# Editing a nanobody against a Brachypodium protein

The target is the reverse transcriptase zinc-binding domain-containing protein from Brachypodium distachyon.

Target sequence: MFRRRQYTINSSWDCVLCPDGKEETLDHLFFDCLFSRHCWTSLGIAWDMNLPLFDRLRQVSTSWRGGLFWETFILAAWSLWQTRNAKIFENKAPALGHWKARLKTDLALLAFRSQKEEFKSKLAIILAAL

Starting nanobody, numbered sequentially: EVQLQASGGGFVQPGGSLRLSCAASGATLSTYRSGWFRQAPGKEREFVSAIDGGFRETHYYADSVKGRFTISRDNSKNTVYLQMNSLRAEDTATYYCAWGYLFSPPGEFDYWGQGTQVTVSS

Structure prediction before any mutation:
Amino acid sequence: MFRRRQYTINSSWDCVLCPDGKEETLDHLFFDCLFSRHCWTSLGIAWDMNLPLFDRLRQVSTSWRGGLFWETFILAAWSLWQTRNAKIFENKAPALGHWKARLKTDLALLAFRSQKEEFKSKLAIILAAL
Amino acid sequence: EVQLQASGGGFVQPGGSLRLSCAASGATLSTYRSGWFRQAPGKEREFVSAIDGGFRETHYYADSVKGRFTISRDNSKNTVYLQMNSLRAEDTATYYCAWGYLFSPPGEFDYWGQGTQVTVSS
Repeated sequence: MFRRRQYTINSSWDCVLCPDGKEETLDHLFFDCLFSRHCWTSLGIAWDMNLPLFDRLRQVSTSWRGGLFWETFILAAWSLWQTRNAKIFENKAPALGHWKARLKTDLALLAFRSQKEEFKSKLAIILAAL
Repeated sequence: EVQLQASGGGFVQPGGSLRLSCAASGATLSTYRSGWFRQAPGKEREFVSAIDGGFRETHYYADSVKGRFTISRDNSKNTVYLQMNSLRAEDTATYYCAWGYLFSPPGEFDYWGQGTQVTVSS
């Protein structure tokens, strides 16, 4: 399947989350961008960028304590995506506090929607550490 | 193949309201990012509003329309809407709806409608 780009809002292909002038790729945006690395560091995560994507994720997941790594990872990555979209669409500067606030909101929503008490208690621990 | 039909444009007085619709075929709305853009004669196409799906729905607005325009969607009708209130002469343009895959390259919209004319005049 082929998709053709019709229009981009951003006049540049550069990552909007950091000042480095590097092209936005999925690897850069989610893992290697200076801003993104600050966000991951606040969760105690440092990515080995020498590993392919899934090996990189597996390495951190096996050392992760307390459970819910995959849920936390996907919502943290989603918050990076939302931070990027807010910059592109509304010119809001990336900020760690805003990324963290979105992550906390989404984790709280996940906990609210869950029927499992074990799941909720694990999420409460994660939320308290943010 | 995704096909988009924008409608609801027309002539309106300053301060008036219009509601634009963008119906899609060939795709399910919930797996896409949708947006509205506009282009006045002699000007470049500019961003108006977007609605982003995923875990929690998020709305974006250009500064020039924030507070006056509201984007929404109805998944059962596979349709995205733009409610335009307090219209001004500078809102006069052809309005285009656009859909993009949620995780396509950043800032891209892959499918575009033909446009609907909005004219705000005394």

Every structure and binding effect described here is computed rather than measured.

## Round 1: G53V+R56F+E108I

Problem: In the binder's CDR2, G53 grazes target W78 and R56 forms a salt bridge with target D106. In CDR3, E108 pairs with target R5 and touches T8. Is binding predicted to survive G53V+R56F+E108I intact?

Solution: No, it weakens greatly in the prediction, and no reliable pose emerges. Removing both salt-bridging charges may be responsible, but the edits cannot be separated. The starting design remains the incumbent, the best so far.

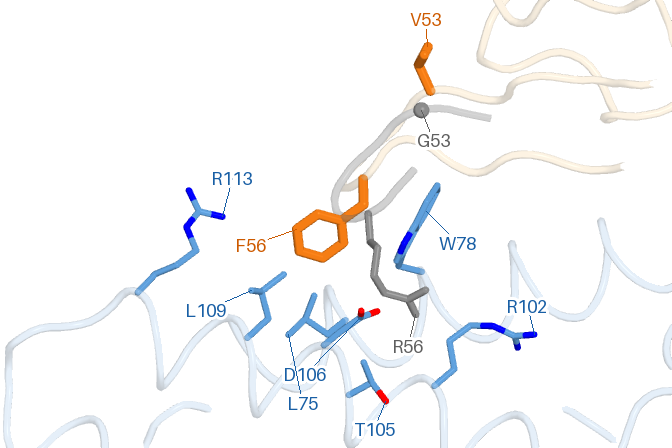
R56F and G53V near target W78 and D106, with old side chains gray, new ones orange and target residues blue. The close-ups each come from a single predicted structure, whose polar contacts are dashed; the discussion ignores those that don't recur across predictions.

## Round 2: D52S+S104L+D110H

Problem: CDR2's D52 hydrogen-bonds to target N85. In CDR3, S104 brushes target W81, and D110 skims target R3, R4 and Q6. Does D52S+S104L+D110H make the modelled binder less effective?

Solution: Yes, it is predicted to be far less effective. Its placement is uncertain, so losing D52's hydrogen bond is only one possible cause.

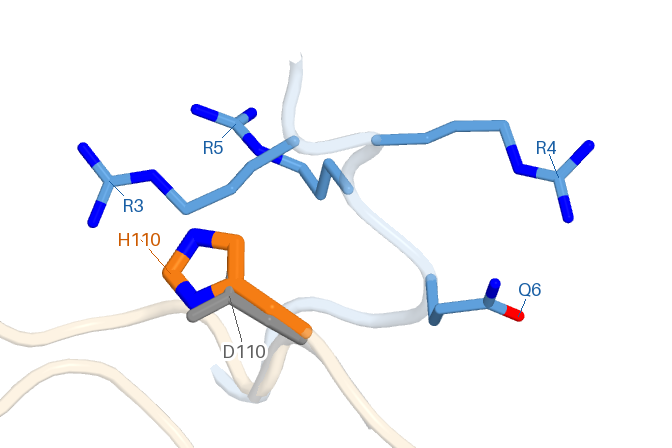
D110H overlaid on the earlier pose, near target R3, R4, R5 and Q6.

## Round 3: L102I

Problem: CDR3's L102 rests against target W78. Hypothetically, would L102I make binding worse or better?

Solution: Worse, by prediction, with no dependable pose. Isoleucine branches closer to the backbone, which may fit less well in these surroundings.

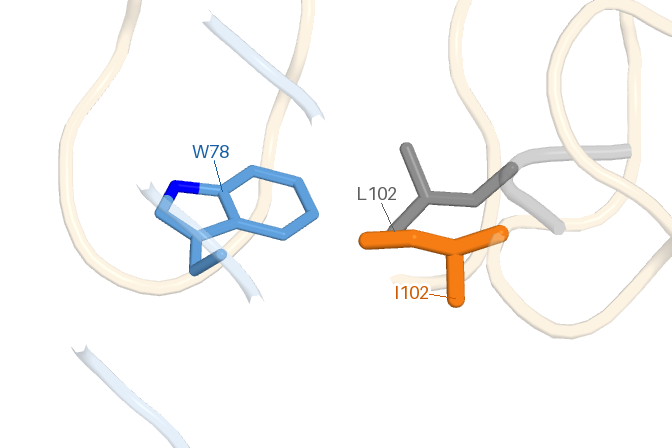
L102I beside target W78.

## Round 4: E108P

Problem: Binder E108 touches target T8 and forms a salt bridge with R5. With E108P, is modelled binding tightened or loosened?

Solution: Greatly tightened, by the look of the prediction, and this becomes the incumbent. P108 lies against target W13 and F89. Binder R33 and D52 gain contact with target W81, and binder R45 with target Y7, while binder P106 loses its packing against target R84. Proline probably stiffens the loop while offering a nonpolar ring to the aromatic patch.

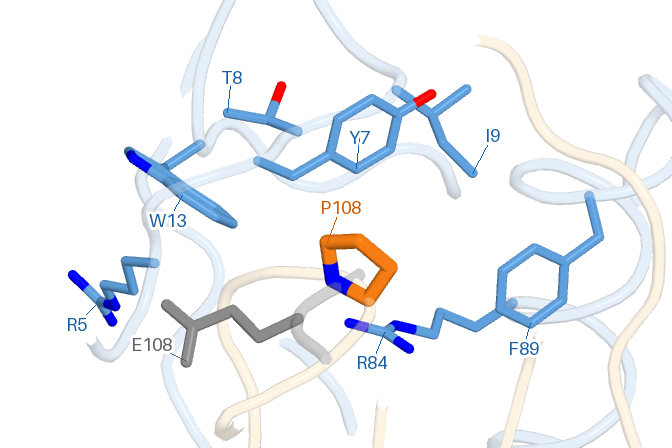
E108P among target R5, T8, W13 and F89.

## Round 5: F109H

Problem: CDR3's F109 contacts target F89. Is F109H likely to strengthen binding?

Solution: No, it is predicted to weaken it sharply, leaving no convincing pose. The more polar histidine may be a poor partner for the target's phenyl ring.

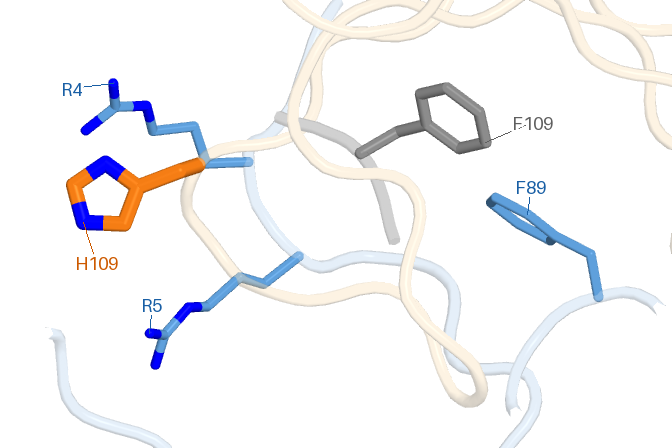
F109H overlaid on the earlier pose, near target R5 and F89.

## Round 6: A50S+P106Y+F109W

Problem: CDR2's A50 and CDR3's F109 both meet target F89, while CDR3's P106 touches target W13 and E24. Explain briefly how A50S+P106Y+F109W changes binding.

Solution: It severely erodes predicted binding, and the pose is unresolved. Larger rings may crowd the interface, or serine may be too polar, but no edit is isolated.

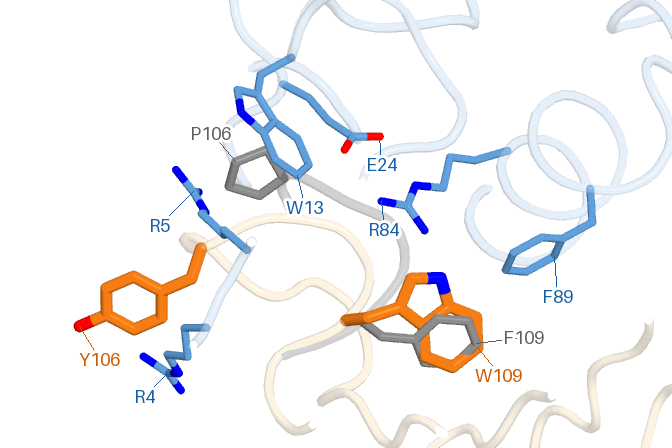
P106Y and F109W overlaid on the earlier pose, near target W13, E24 and F89.

## Round 7: R56I

Problem: Binder R56 pairs with target D106. Does modelled binding survive R56I intact?

Solution: No, it is predicted to weaken greatly, without a trustworthy pose. Isoleucine cannot form a salt bridge, which suggests that this charge pair matters.

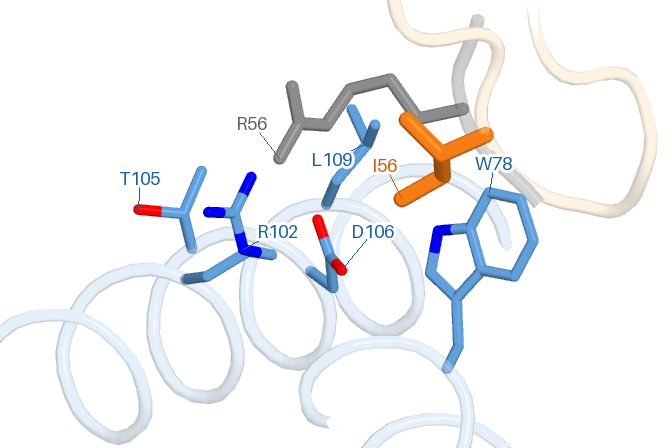
R56I near target R102, T105 and D106.

## Round 8: F109V

Problem: Binder F109 sits against target F89. Does F109V render the binder less effective?

Solution: Yes, far less effective by computation, with no settled pose. Valine is nonpolar but short. Together with F109H, this suggests a need for both reach and hydrophobicity.

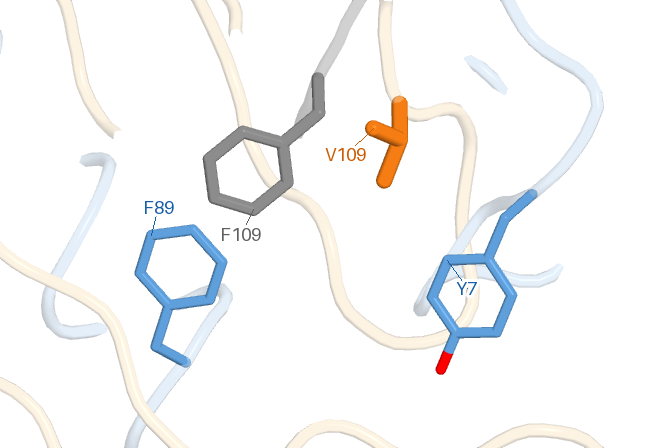
F109V overlaid on the earlier pose, near target Y7 and F89.

## Round 9: S104I+P105R+D110Y

Problem: In CDR3, S104 grazes target W81, P105 nestles among target E24, L26, L29 and W81, and D110 skims target R3, R4 and R5. Would S104I+P105R+D110Y make binding worse or better?

Solution: Far worse, as modelled. I104 finds no lasting contact, and R105 and Y110 only brush the target. Binder G107 loses its backbone hydrogen bonds, and P108 leaves target F89. Arginine may disrupt proline's snug fit, though the other edits could contribute.

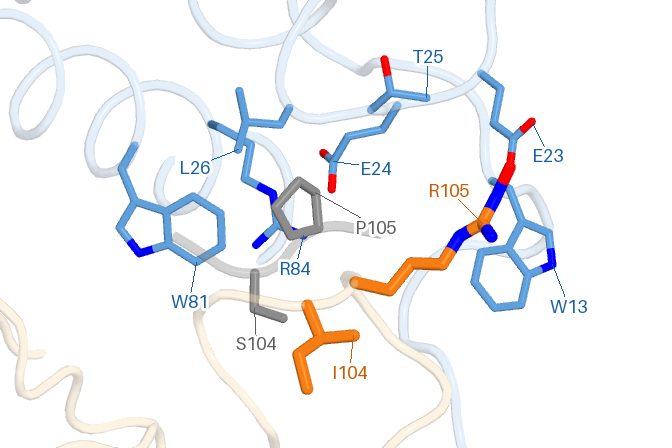
P105R and S104I near target W13, E24, L26 and W81.

## Round 10: R56K

Problem: Binder R56 offers its positive charge to target D106. With R56K, is binding tightened or loosened?

Solution: Loosened, judging by the prediction. K56 keeps the salt bridge, but the binder's framework residues R45 and W112 lose their packing against target Y7. Charge alone seems insufficient, and arginine's broader hydrogen-bonding group may position the binder better.

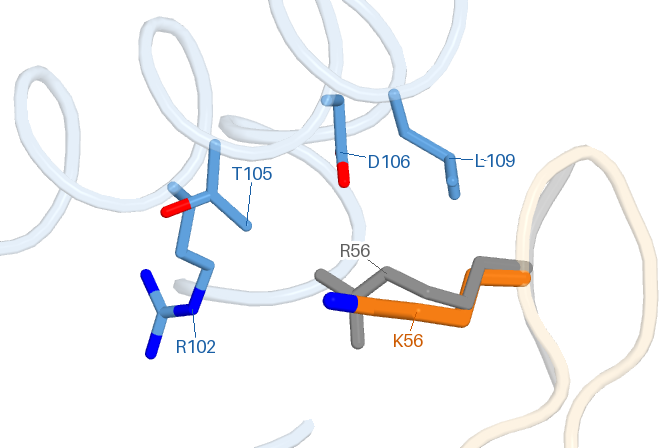
R56K near target T105, D106 and L109.

## Round 11: G54E

Problem: CDR2's G54 lightly touches target W78. Is G54E likely to strengthen binding?

Solution: No, much weaker binding is expected, and no reliable pose appears. The loop may need glycine's flexibility or lack room for a charged side chain.

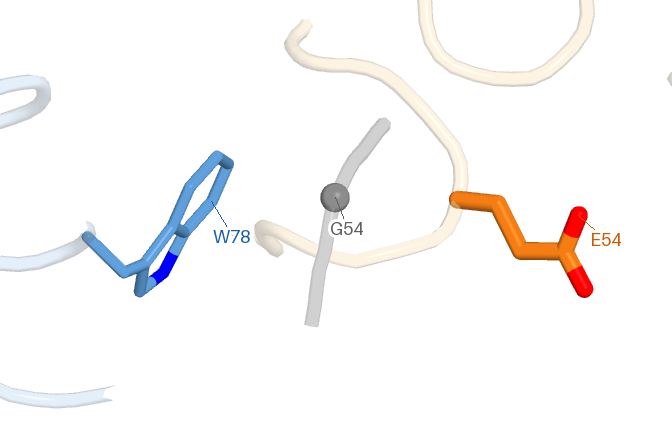
G54E overlaid on the earlier pose, beside target W78.

## Round 12: P108L

Problem: Binder P108 lies against target W13 and F89. Explain briefly how P108L changes binding.

Solution: It erodes predicted binding heavily. L108 meets target Q6 instead. Binder R33 shifts from target W81 to F89, D52 loses its bond to target W81, and F103 leaves target F30. Proline's shape, more than simple hydrophobicity, probably organizes this region.

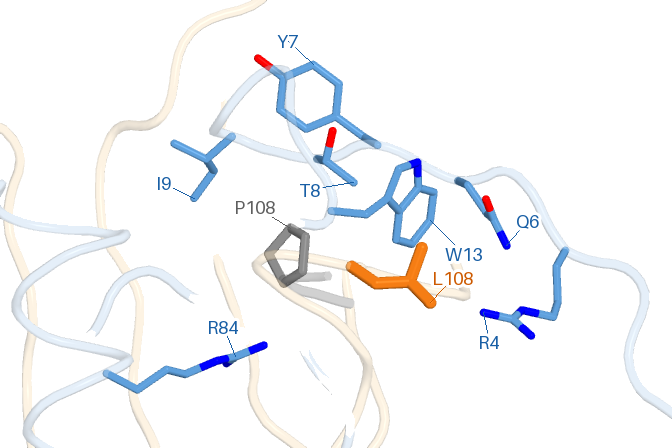
P108L near target Q6, Y7 and W13.

## Round 13: L102R

Problem: Binder L102 leans on target W78. Does binding survive L102R intact?

Solution: No, modelled binding weakens greatly. The arginine makes no stable target contact, and binder P105 loses target L29. A long, charged chain seems ill suited to this aromatic surface.

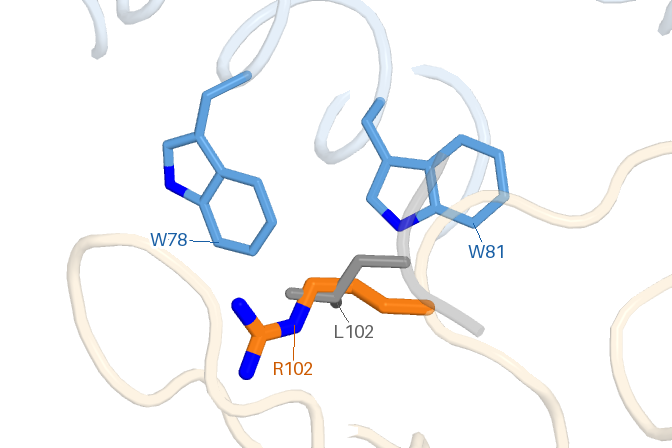
L102R near target W78 and W81.

## Round 14: G107F

Problem: The backbone of CDR3's G107 hydrogen-bonds to target E24 and R84. Does G107F render the binder less effective?

Solution: Yes, less effective in the prediction. F107 reaches target R3 and W13, but the backbone bonds disappear, as does binder D52's bond to target W81. The new packing apparently cannot repay those losses.

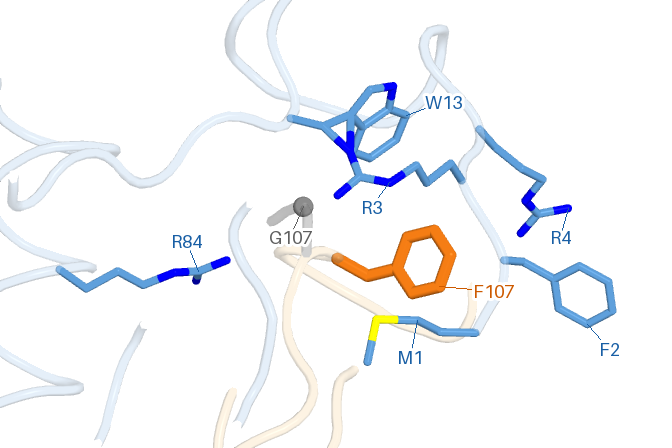
G107F near target R3, W13 and R84.

## Round 15: D52N+Y101S+P105V

Problem: Binder D52 touches target W78 and hydrogen-bonds to W81 and N85. CDR3's Y101 has no steady target partner, while P105 contacts target E24, L26, L29 and W81. Hypothetically, would D52N+Y101S+P105V make binding worse or better?

Solution: Worse, as computed. N52 makes only glancing contacts, S101 remains unengaged, and V105 trades target L29 for T25. Binder L102 gains a backbone bond to target W81, while G107 loses its bond to target E24. Lost hydrogen bonds may explain the decline, but no single edit can be blamed.

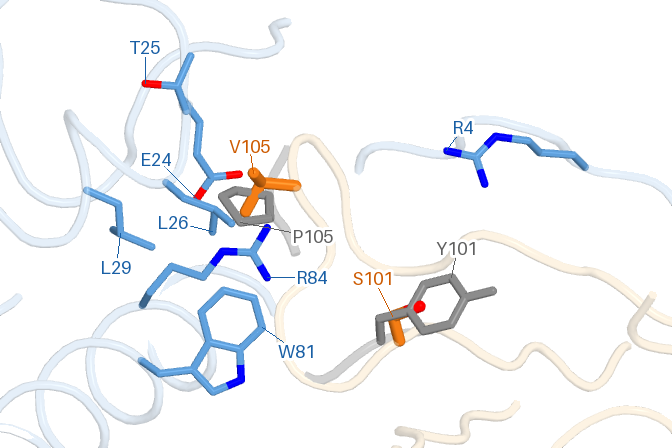
P105V and Y101S near target E24, T25, L26 and W81.

## Round 16: L29F+F55P+P108S

Problem: The binder's L29, in CDR1, makes no lasting target contact. CDR2's F55 sits among target L75, W78, D106, L109 and L110, and binder P108 meets target W13 and F89. With L29F+F55P+P108S, is binding tightened or loosened?

Solution: Greatly loosened, the prediction suggests, with no credible pose. Losing either F55's broad packing or P108's rigidity could account for it.

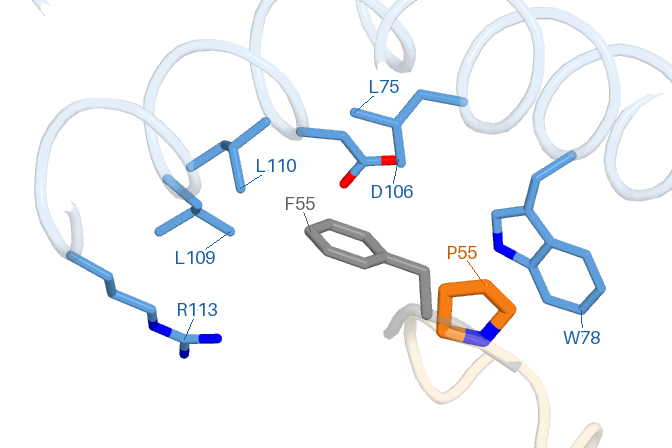
F55P among target L75, W78, L109 and L110.

## Round 17: T31N+R33Y+L102I

Problem: In CDR1, T31 has no steady target partner, and R33 touches target W81 close to the like-charged R84. Binder L102 rests on target W78. Is T31N+R33Y+L102I likely to strengthen binding?

Solution: Yes, stronger binding is predicted, and this becomes the incumbent. N31 stays unengaged. Y33 contacts target W81 and F89 and hydrogen-bonds to R84, while I102 spans target W78 and W81. Binder F103 gains target I74, and P105 gains target F30.

Replacing charge repulsion with a hydrogen bond is a plausible contribution, but R33Y is never tested alone. Since L102I by itself loses in round 3, its effect may depend on its neighbours or be outweighed here.

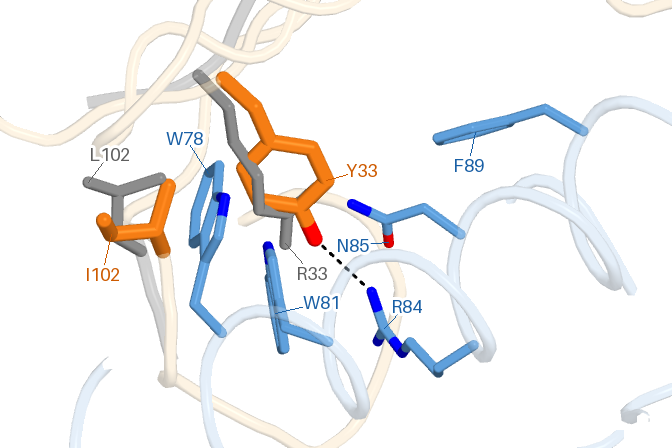
R33Y and L102I near target W78, W81, R84 and F89.

## The design with T31N+R33Y+L102I+E108P

The best design carries the edits of rounds 4 and 17. It is predicted to bind far better than the start, with moderate confidence in its modelled interface.

Final sequence: EVQLQASGGGFVQPGGSLRLSCAASGATLSNYYSGWFRQAPGKEREFVSAIDGGFRETHYYADSVKGRFTISRDNSKNTVYLQMNSLRAEDTATYYCAWGYIFSPPGPFDYWGQGTQVTVSS

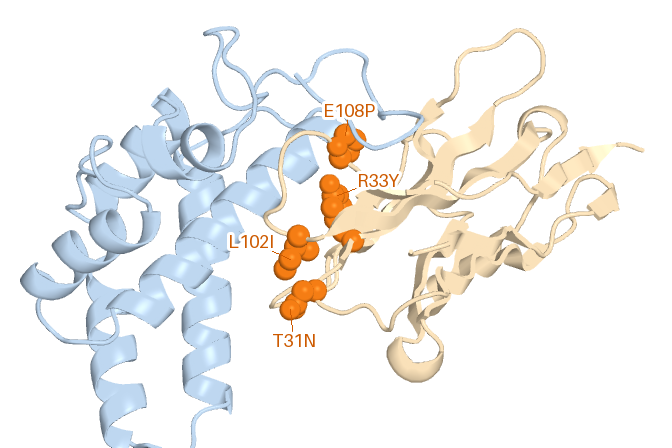
The final complex, with the target pale blue, the binder pale orange and the side chains changed from the start as orange spheres.

## What this target wants

The predictions favor nonpolar cover for the target's aromatic residues. Binder Y33, F47, A50, Y60, P108 and F109 surround target F89, while binder I102 and F103 cover target W78 and W81. Binder F55 lays a large ring against the target's leucine-rich helical patch.

They also favor specific polar partners on the binder: arginine at 56 for target D106, aspartate at 52 for target W81 and N85, and possibly tyrosine at 33 for target R84. Of these, only position 56 is tested alone.

In CDR3, they favor proline at 108, glycine at 107 for backbone hydrogen bonds, phenylalanine at 109 and, less certainly, proline at 105. They argue against replacing R56, even with lysine, and against glutamate at 54, arginine at 102, bulk at 107, leucine at 108, or a smaller or more polar side chain at 109.